# Sequence variants of a minibinder against mevalonate kinase

The target is mevalonate kinase from an unclassified Candidatus Bathyarchaeota archaeon: MSVTASAPAKVILLGEHFVVYGEPAIACAIDLRARVKVSESSDAIYVKSLNFNLEQVFHEGVENVEGAAYRKLKPVYIAARETLKKLNVDTGLKVYVDSEIPVASGLGSSAAVAAATVKAVSTLIGEDLGLEEVRKIAVESERYVHRNPSGIDPTISTYGGMIIYSKKTGVRKLNVREKLSLIIGDTGIQRSTGEQIKLVEGIARDYPEIFNYISKAARKLVLKASSDLERGDLTSFGRLMNVNHGLLSAVGVSCLKLEELIYTARKAGALGAKLTGGGGGGCMVAIATPERKVAVAEGLRSLGVNVYTTEVTYEGVRVE

The starting design is a 63-residue minibinder: RGSSFWVKPSPSLTQEQIEEIMEEANALKEDPDLTEEELKEFFRSNGFKIFSEAPGGTYLVEL

In silico complex, binder last:
Amino acid sequence: MSVTASAPAKVILLGEHFVVYGEPAIACAIDLRARVKVSESSDAIYVKSLNFNLEQVFHEGVENVEGAAYRKLKPVYIAARETLKKLNVDTGLKVYVDSEIPVASGLGSSAAVAAATVKAVSTLIGEDLGLEEVRKIAVESERYVHRNPSGIDPTISTYGGMIIYSKKTGVRKLNVREKLSLIIGDTGIQRSTGEQIKLVEGIARDYPEIFNYISKAARKLVLKASSDLERGDLTSFGRLMNVNHGLLSAVGVSCLKLEELIYTARKAGALGAKLTGGGGGGCMVAIATPERKVAVAEGLRSLGVNVYTTEVTYEGVRVE
Amino acid sequence: RGSSFWVKPSPSLTQEQIEEIMEEANALKEDPDLTEEELKEFFRSNGFKIFSEAPGGTYLVEL
């Protein structure tokens, strides 16, 4: 007997980095999904990821094991273990991960896998956890493996849809049901989000007055953009994405490859295009009308990068 | 703690009022004896509706 569950990736549309300083950000779920299949085993938790082509057996109470398989697969093990612990069940598991979400891309791969793992394990055990319970366990499991984890990613992976977030008000689910097509280009350049945060800290420290004006501009554009989304004004939303990218570039978190992709997407007719996530590499996101979606995607592919054409999904974690 | 719920502001509340209410809620959470029901009643008295899951337009509240 086995259970498969899936959960969506996330994309930050507006406000990354400035959200660290208290300003709002907007993020959404997209229809690239992590899939996790689970079955019972006798006494240990076996994890295999097709994405990493790695496997590892985990035993309760065994920690500080060295090696890439242990390190990369531990987040999945923790999600499974925390689910069994919450349900007060003592069993072994076989956990198989097959995700469409590029790892280390800023698209919320670990949170999506965590949410899918929680749903698959709980369903296998015979418990029909509600979405809020799935979210809470996924958030808790993320705390074990990530320094300063974002509670945003598990919320998006669990619930789907779109959110606006700030330190002041927390997470607000946006009242949006619009179909929104996204084109994502992956530079193939990996940079740590922490490294990019330090770059921004340098600007904020050295030019605090200038940084304050930039940060307040980000606040204004995110609040305006949330209204645009709720009204369905995607032209205005796309223009604010372009403004937001300019602010991100100003604080040093763009790079040549990102600018090449973003410029190409805009020239191909994107309504808006910007880096998403930490920057310095990683991914960019573009929005386009249905008429321009293919041209934007082909423009990006001509630059030799991986391109994902997708859409906002309002379905979060689910059993398959 | 580990409890959570979602709240939806009355349409009559401004963004500034919502921010003030959320800040006051965060201050109330500093009391280790605050109960989930007391926090829910704080939100009800300030013009919010309570939900166990997230319909559109709701804010997450964690205790």
């Amino acid at each position: 007997m086995s259970v498969t569950a899936s959960a969506p990736a996330k994309v930050i549309l507006l406000g990354e980095h400035f959200v660290v300083y208290g300003e709002p950000a907007i993020a959404c779920a997209i229809d690239l999904r992590a899939r996790v299949k689970v079955s019972e085993s006798s006494d240990a938790i076996y994890v295999k990821s097709l994405n990493f082509n790695l496997e590892q057996v985990f035993h309760e109470g065994v920690e500080n094991v060295e090696g890439a398989a242990y390190r990369k697969l531990k987040p999945v093990y923790i999600a499974a273990r925390e689910t069994l612990k919450k349900l007060n069940v003592d069993t072994g598991l076989k956990v198989y991960v097959d995700s469409e979400i590029p790892v280390a891309s800023g698209l919320g791969s670990s949170a999506a896998v965590a949410a899918a793992t929680v749903k698959a394990v709980s369903t296998l055990i015979g418990e029909d956890l509600g979405l809020e319970e799935v979210r809470k366990i996924a958030v808790e499991s993320e705390r074990y493996v990530h320094r300063n984890p974002s509670g945003i990613d598990p919320t998006i992976s669990t619930y789907g849809g779109m959110i606006i977030y700030s330190k002041k008000t927390g997470v607000r689910k946006l009242n949006v049901r619009e179909k929104l097509s996204l084109i994502i280009g992956d530079t193939g350049i990996q940079r740590s989000t922490g490294e990019q945060i330090k770059l921004v800290e340098g600007i904020a420290r050295d030019y605090p007055e200038i940084f304050n004006y930039i940060s307040k501009a980000a606040r204004k554009l995110v609040l305006k953009a949330s209204s645009d989304l709720e009204r369905g004004d995607l032209t205005s939303f796309g223009r604010l994405m372009n403004v937001n990218h300019g602010l991100l570039s100003a604080v040093g978190v763009s790079c040549l490859k990102l600018e090449e992709l973003i410029y190409t997407a805009r020239k191909a007719g994107a309504l808006g295009a910007k880096l998403t996530g930490g920057g310095g590499g990683g991914c960019m996101v573009a929005i386009a009308t249905p008429e321009r979606k293919v041209a934007v995607a082909e423009g990006l592919r001509s630059l030799g990068v991986n391109v994902y054409t997708t859409e906002v999904t309002y379905e979060g974690v689910r059993v398959e | 703690r580990g409890s959570s719920f979602w709240v939806k502001p009355s349409p009559s509340l401004t963004q500034e009022q919502i921010e003030e209410i959320m800040e006051e809620a965060n201050a109330l959470k500093e009391d280790p004896d605050l109960t989930e029901e007391e926090l829910k009643e704080f939100f009800r008295s300030n013009g919010f509706k309570i939900f166990s899951e997230a319909p559109g337009g709701t804010y997450l509240v964690e205790l």

The binder's third strand pairs with the target backbone at Val171 and Lys173. Its first strand faces a helical surface bearing Glu132, Lys136 and Tyr159, and its first helix lies over Thr169. Residues numbered above 63 in this text belong to the target, and the rest to the binder.

All structures and outcomes are computed rather than measured, with each change judged by how a model rates the predicted interface. Each variant is made from, and compared with, the best design so far, called the incumbent.

## The first strand

The first variant changes tryptophan 6 to tyrosine. The tryptophan hydrogen-bonds to Glu132 and rests against Thr155 and Tyr159. The calculation strongly disfavors the swap, and Trp6 stays. No reliable complex emerges, perhaps because the smaller ring cannot reproduce the indole's combination of broad packing and a well-placed hydrogen-bond donor.

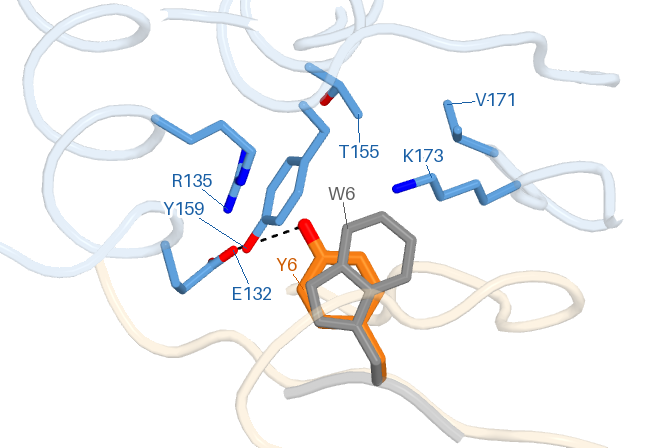
Tryptophan 6 (gray) to tyrosine (orange), with target residues including Glu132, Thr155 and Tyr159 in blue. In every panel, a dashed line is a polar contact in that particular model; only those that persist from model to model count as bonds in the text.

## The first helix and the loop before the third strand

Methionine 22 to phenylalanine replaces a helix residue lying against Thr169. This variant is expected to be a stronger binder and becomes the incumbent. Phe22 meets the same threonine, so the gain may come from a broader, more rigid side chain covering it better.

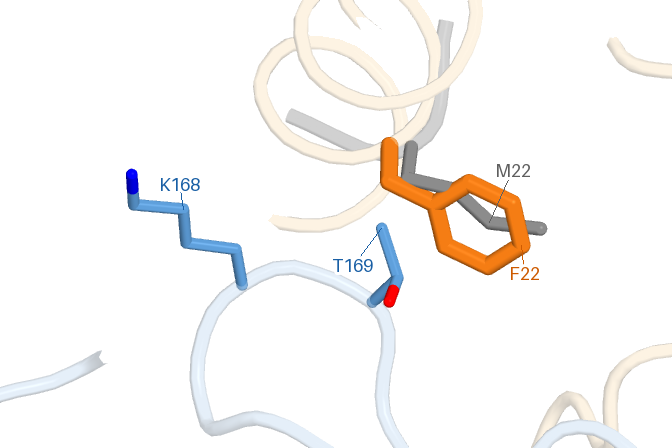
Methionine 22 to phenylalanine, beside target Lys168 and Thr169.

Glycine 56 to proline alters a loop residue that grazes Lys173, Leu174 and Asn175. By the model, binding becomes less likely, so glycine is retained. Proline does settle against Asn175, but its ring may restrict a turn that glycine makes easily.

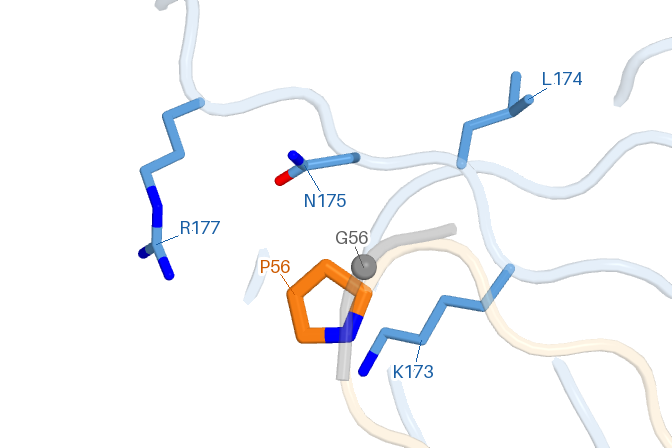
Glycine 56 to proline, near target Lys173, Leu174 and Asn175.

Phenylalanine 22 to lysine puts a charge where the ring covers Thr169. The result is predicted to be a much weaker binder, and Phe22 remains. The model cannot place this variant with confidence. Taken together, phenylalanine, methionine and lysine suggest that this spot rewards hydrophobic bulk, and nearby Lys168 may also repel a positive charge.

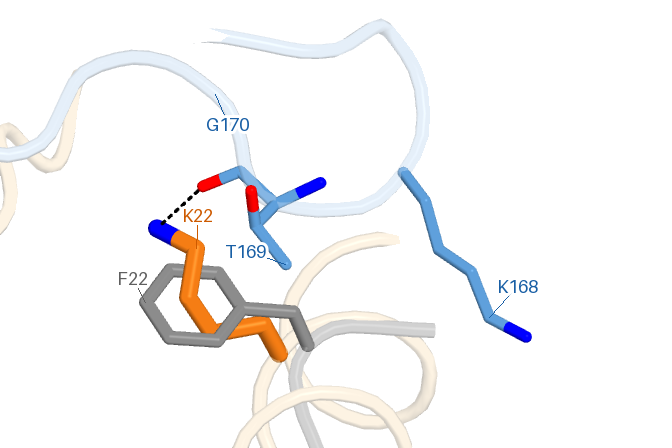
Phenylalanine 22 to lysine, with target Lys168, Thr169 and Gly170.

## The third strand and its surroundings

One variant combines serine 4 to arginine, glutamate 19 to arginine, alanine 54 to leucine and glutamate 62 to glutamine. Ser4 hydrogen-bonds to Glu132, while Glu19 and Glu62 form salt bridges with Arg219 and Arg135, respectively. Ala54 touches Tyr159 and makes a backbone hydrogen bond to Lys173. The set is heavily disfavored by the calculation and dropped. There is no dependable structure to inspect, although removing both acids opposite target arginines is a plausible cost.

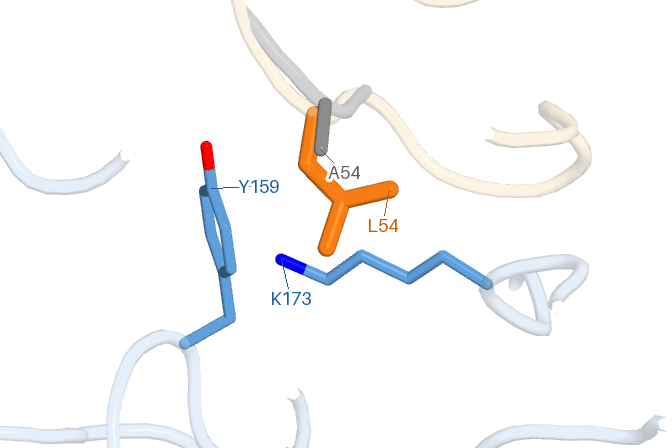
Alanine 54 to leucine, overlaid on the incumbent's pose beside target Tyr159 and Lys173.

Alanine 54 to valine comes with tyrosine 59 to lysine. The alanine sits against Tyr159, and the tyrosine lies across Thr169 and Arg172. The model finds this pair far less likely to bind, and the incumbent stands. With no trustworthy pose, crowding by the branched valine and loss of aromatic packing both remain possible causes.

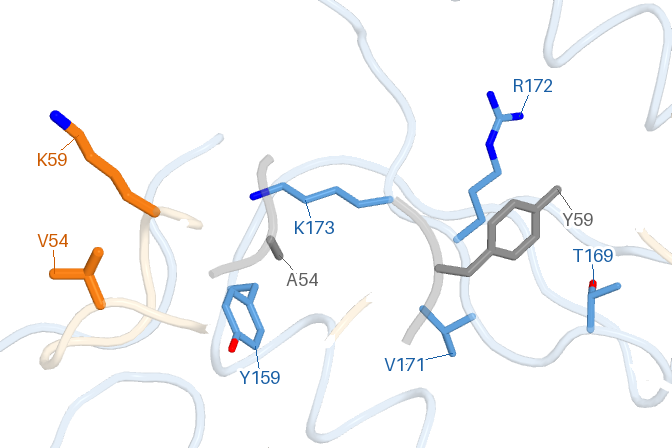
Tyrosine 59 to lysine and alanine 54 to valine, overlaid on the incumbent's pose near target Tyr159, Thr169 and Arg172.

Aspartate 31 to asparagine is paired with glutamate 62 to aspartate. Asp31 occupies a loop without lasting target contact, whereas Glu62 pairs with Arg135. The calculation favors this variant, and both swaps are carried forward. The shorter Asp62 keeps the salt bridge, though it sits near the like charge of Glu132, and Asn31 finds no steady partner. These contacts do not explain the gain, and neither swap can be credited alone.

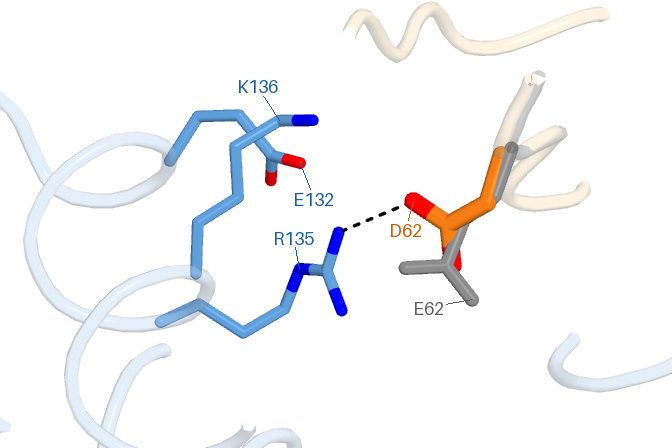
Glutamate 62 to aspartate, with target Glu132, Arg135 and Lys136.

Next come glycine 56 to aspartate and leucine 60 to serine. Gly56 skims Lys173 through Asn175, and Leu60 leans on Arg135 while its backbone pairs with Val171. A far weaker binder is expected, so neither swap is kept. Asp56 gains salt bridges to Lys173 and Arg177, and Ser60 preserves the backbone pairing but loses the packing on Arg135. Contacts also shift elsewhere. The loss of leucine's nonpolar bulk or glycine's flexibility may outweigh the new charge pairs.

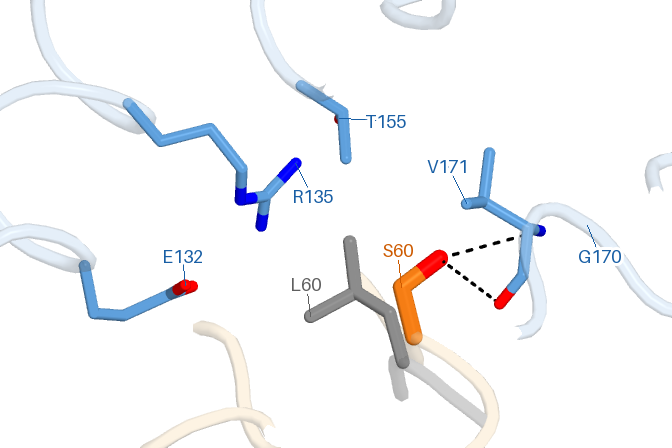
Leucine 60 to serine, among target Glu132, Arg135, Thr155 and Val171.

Another variant joins glutamate 16 to tryptophan, alanine 54 to glutamine, tyrosine 59 to phenylalanine and leucine 60 to valine. In the incumbent, Glu16 forms a salt bridge with Arg219, Ala54 meets Tyr159, Tyr59 covers Thr169 and Arg172, and Leu60 meets Arg135. Binding is much less likely by the model, and the variant is discarded. Its placement is uncertain, so the conservative strand swaps cannot be judged apart from the lost charge or the larger residue at 54.

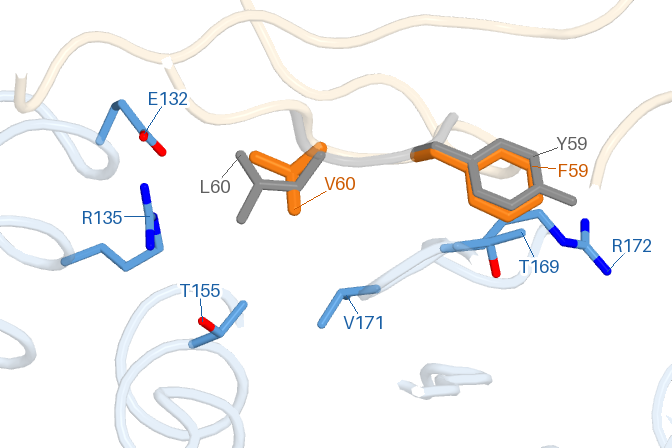
Leucine 60 to valine and tyrosine 59 to phenylalanine, overlaid on the incumbent's pose near target Arg135, Thr169 and Arg172.

## The periphery and the two contact strands

Glycine 47 to asparagine affects a loop position with no persistent target contact. The variant is about as likely to bind as the incumbent, by the model, and Gly47 is retained. Asn47 likewise stays clear of the target, which fits the neutral result, although Glu19 loses its packing against Thr169.

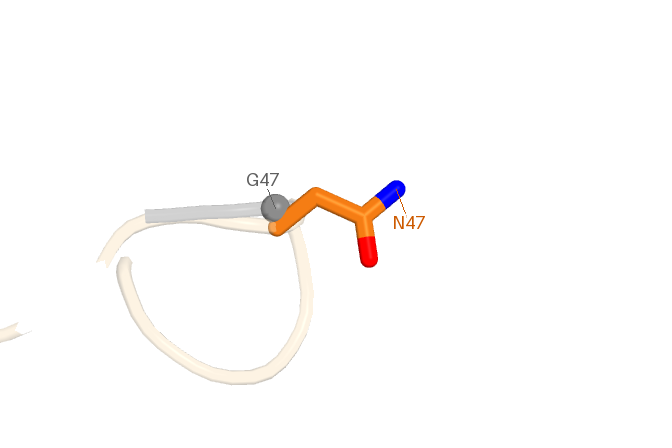
Glycine 47 to asparagine, with no target residue close enough to draw.

Serine 3 to glycine, serine 4 to histidine, tryptophan 6 to tyrosine and phenylalanine 22 to valine are made together. Ser3 brushes Lys136, Ser4 bonds to Glu132, and the two rings contact Tyr159 and Thr169, respectively. The calculation strongly disfavors the combination, leaving the incumbent in place. No clear binding mode is found. Tyr6 is damaging on its own and may suffice to explain this.

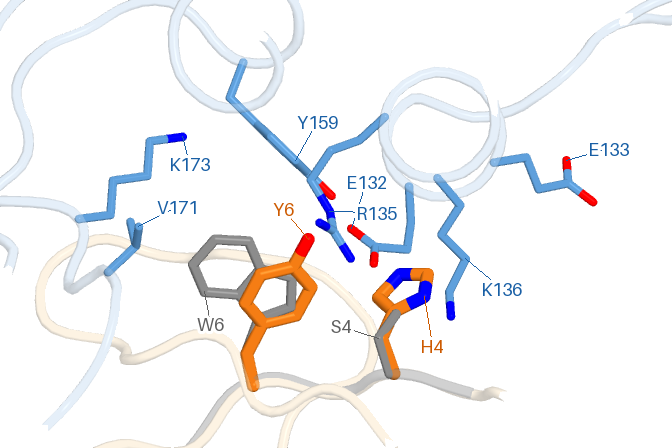
Serine 4 to histidine and tryptophan 6 to tyrosine, overlaid on the incumbent's pose near target Glu132, Lys136 and Tyr159.

The following variant carries glutamine 15 to tryptophan, proline 55 to histidine, tyrosine 59 to leucine and leucine 60 to arginine. Gln15 rests on Leu223 and Pro55 just reaches Lys173, while Tyr59 and Leu60 pack along Thr169, Arg172 and Arg135. It is expected to bind far more weakly and is set aside. The model gives no convincing arrangement, but an arginine facing Arg135 could bring repulsion.

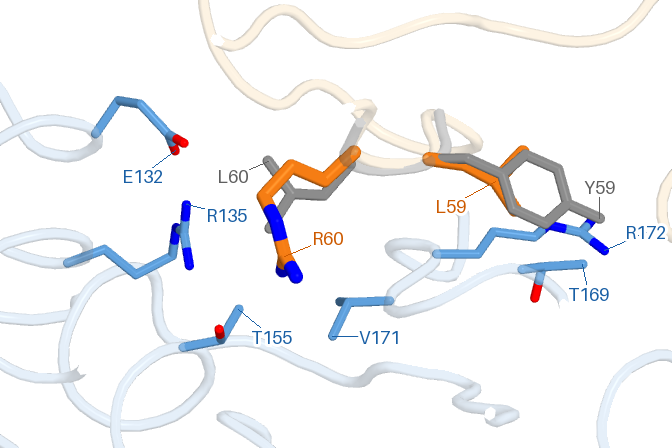
Leucine 60 to arginine and tyrosine 59 to leucine, with target Arg135, Thr169 and Arg172.

Lysine 8 to leucine, glutamine 17 to lysine, serine 45 to alanine and proline 55 to leucine form the next set. Among the old residues, only Pro55 keeps even a slight target contact, with Lys173. The model rates this variant more likely to bind, making it the incumbent. Leu55 touches Lys173 just as lightly, and the other new residues make no steady contact. Elsewhere, Trp6 regains its hydrogen bond to Glu132, while Gly2 loses one to Lys136. The benefit may be indirect, through the binder's fold, and cannot be assigned to one swap.

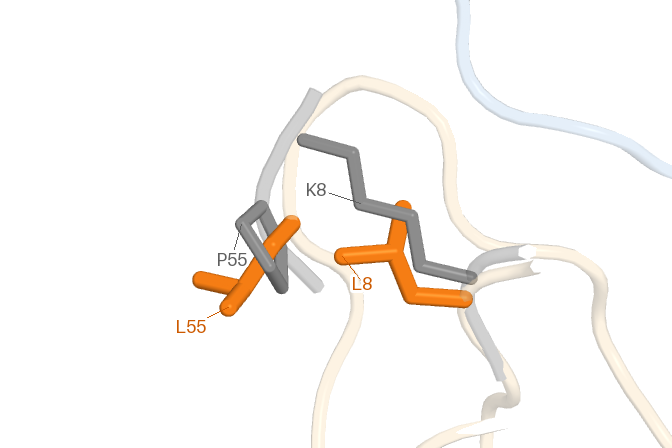
Proline 55 to leucine and lysine 8 to leucine, with no target residue near enough to show.

## The first helix and the strand pairing

Glutamine 15 to methionine changes the helix residue resting on Leu223. The swap is disfavored by the calculation and not adopted. Methionine keeps that contact, but Trp6 loses its bond to Glu132 and Asp62 comes close to the same acid. A small shift across the interface may offset any benefit of a more hydrophobic partner for Leu223.

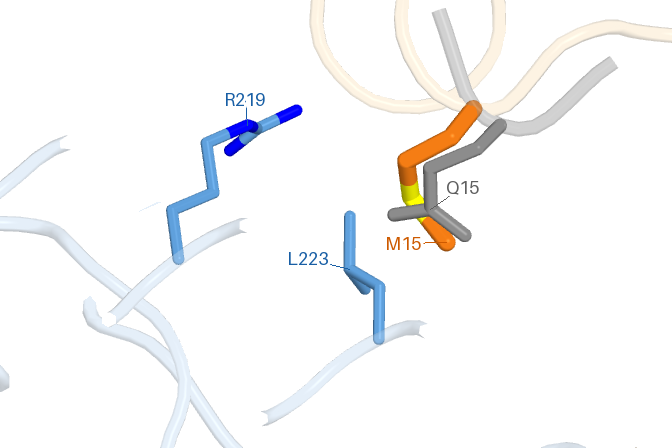
Glutamine 15 to methionine, beside target Arg219 and Leu223.

Isoleucine 18 to proline accompanies glycine 57 to glutamate, tyrosine 59 to tryptophan and leucine 60 to glutamine. Ile18 grazes Thr169, Gly57 and Leu60 pair with the target backbone, and Tyr59 lies on Thr169 and Arg172. The prediction is a much weaker binder, and the incumbent holds. No pose is reliable. Proline could disrupt the helix, and the other swaps could disturb the paired strand.

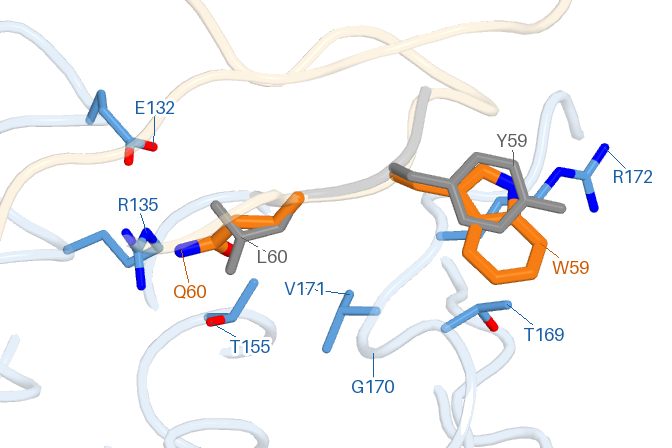
Leucine 60 to glutamine and tyrosine 59 to tryptophan, overlaid on the incumbent's pose near target Arg135, Val171 and Arg172.

Glutamate 19 to isoleucine is combined with leucine 55 to proline, glycine 56 to phenylalanine and tyrosine 59 to arginine. Glu19 forms salt bridges with Lys168 and Arg219, both loop residues lightly touch Lys173, and Tyr59 contacts Thr169 and Arg172. By the model, this variant is far less likely to bind, and it is not kept. Its position is unresolved, but removing an acid and adding an arginine probably suits this basic surface poorly.

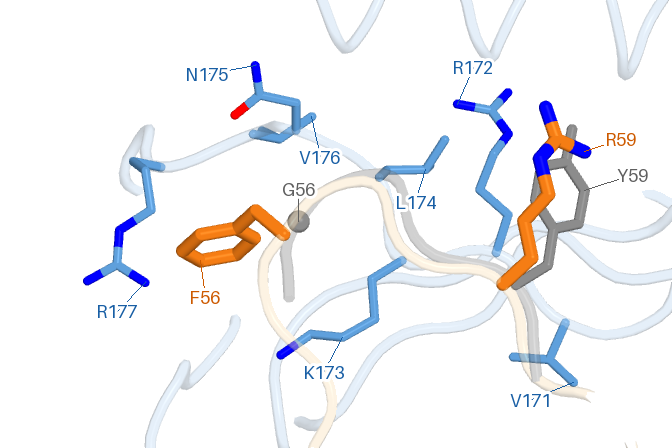
Glycine 56 to phenylalanine and tyrosine 59 to arginine, near target Arg172, Lys173 and Asn175.

## The whole interface

The best design, strongly favored by the calculation over the start, is: RGSSFWVLPSPSLTQEKIEEIFEEANALKENPDLTEEELKEFFRANGFKIFSEALGGTYLVDL

It carries Leu8, Lys17, Phe22, Asn31, Ala45, Leu55 and Asp62. Only the benefit of Phe22 is isolated by a single swap.

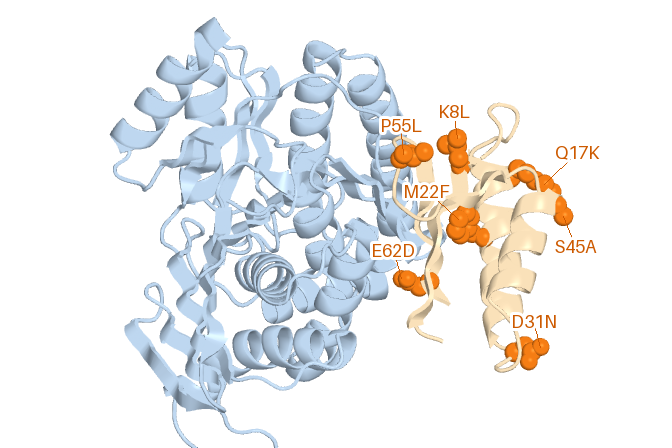
The final complex, with the target pale blue, the binder pale orange and side chains that differ from the start as orange spheres.

The predictions favor a binder whose residues 57, 58 and 60 pair with the target backbone at Val171 and Lys173, supported by tryptophan at 6 against Glu132 and Tyr159, phenylalanine at 22 over Thr169, and glycine at 56. The best design also keeps acids at 19 and 62 facing Lys168, Arg219 and Arg135, a small hydrogen-bonding serine at 4, a compact alanine at 54, and Tyr59 and Leu60 for packing. The evidence for this second group comes only from combined swaps.

The calculations argue against tyrosine at 6, methionine at 15, lysine at 22 and proline at 56 and, less directly, against replacing Tyr59 or Leu60 or placing positive charge opposite the target's arginines.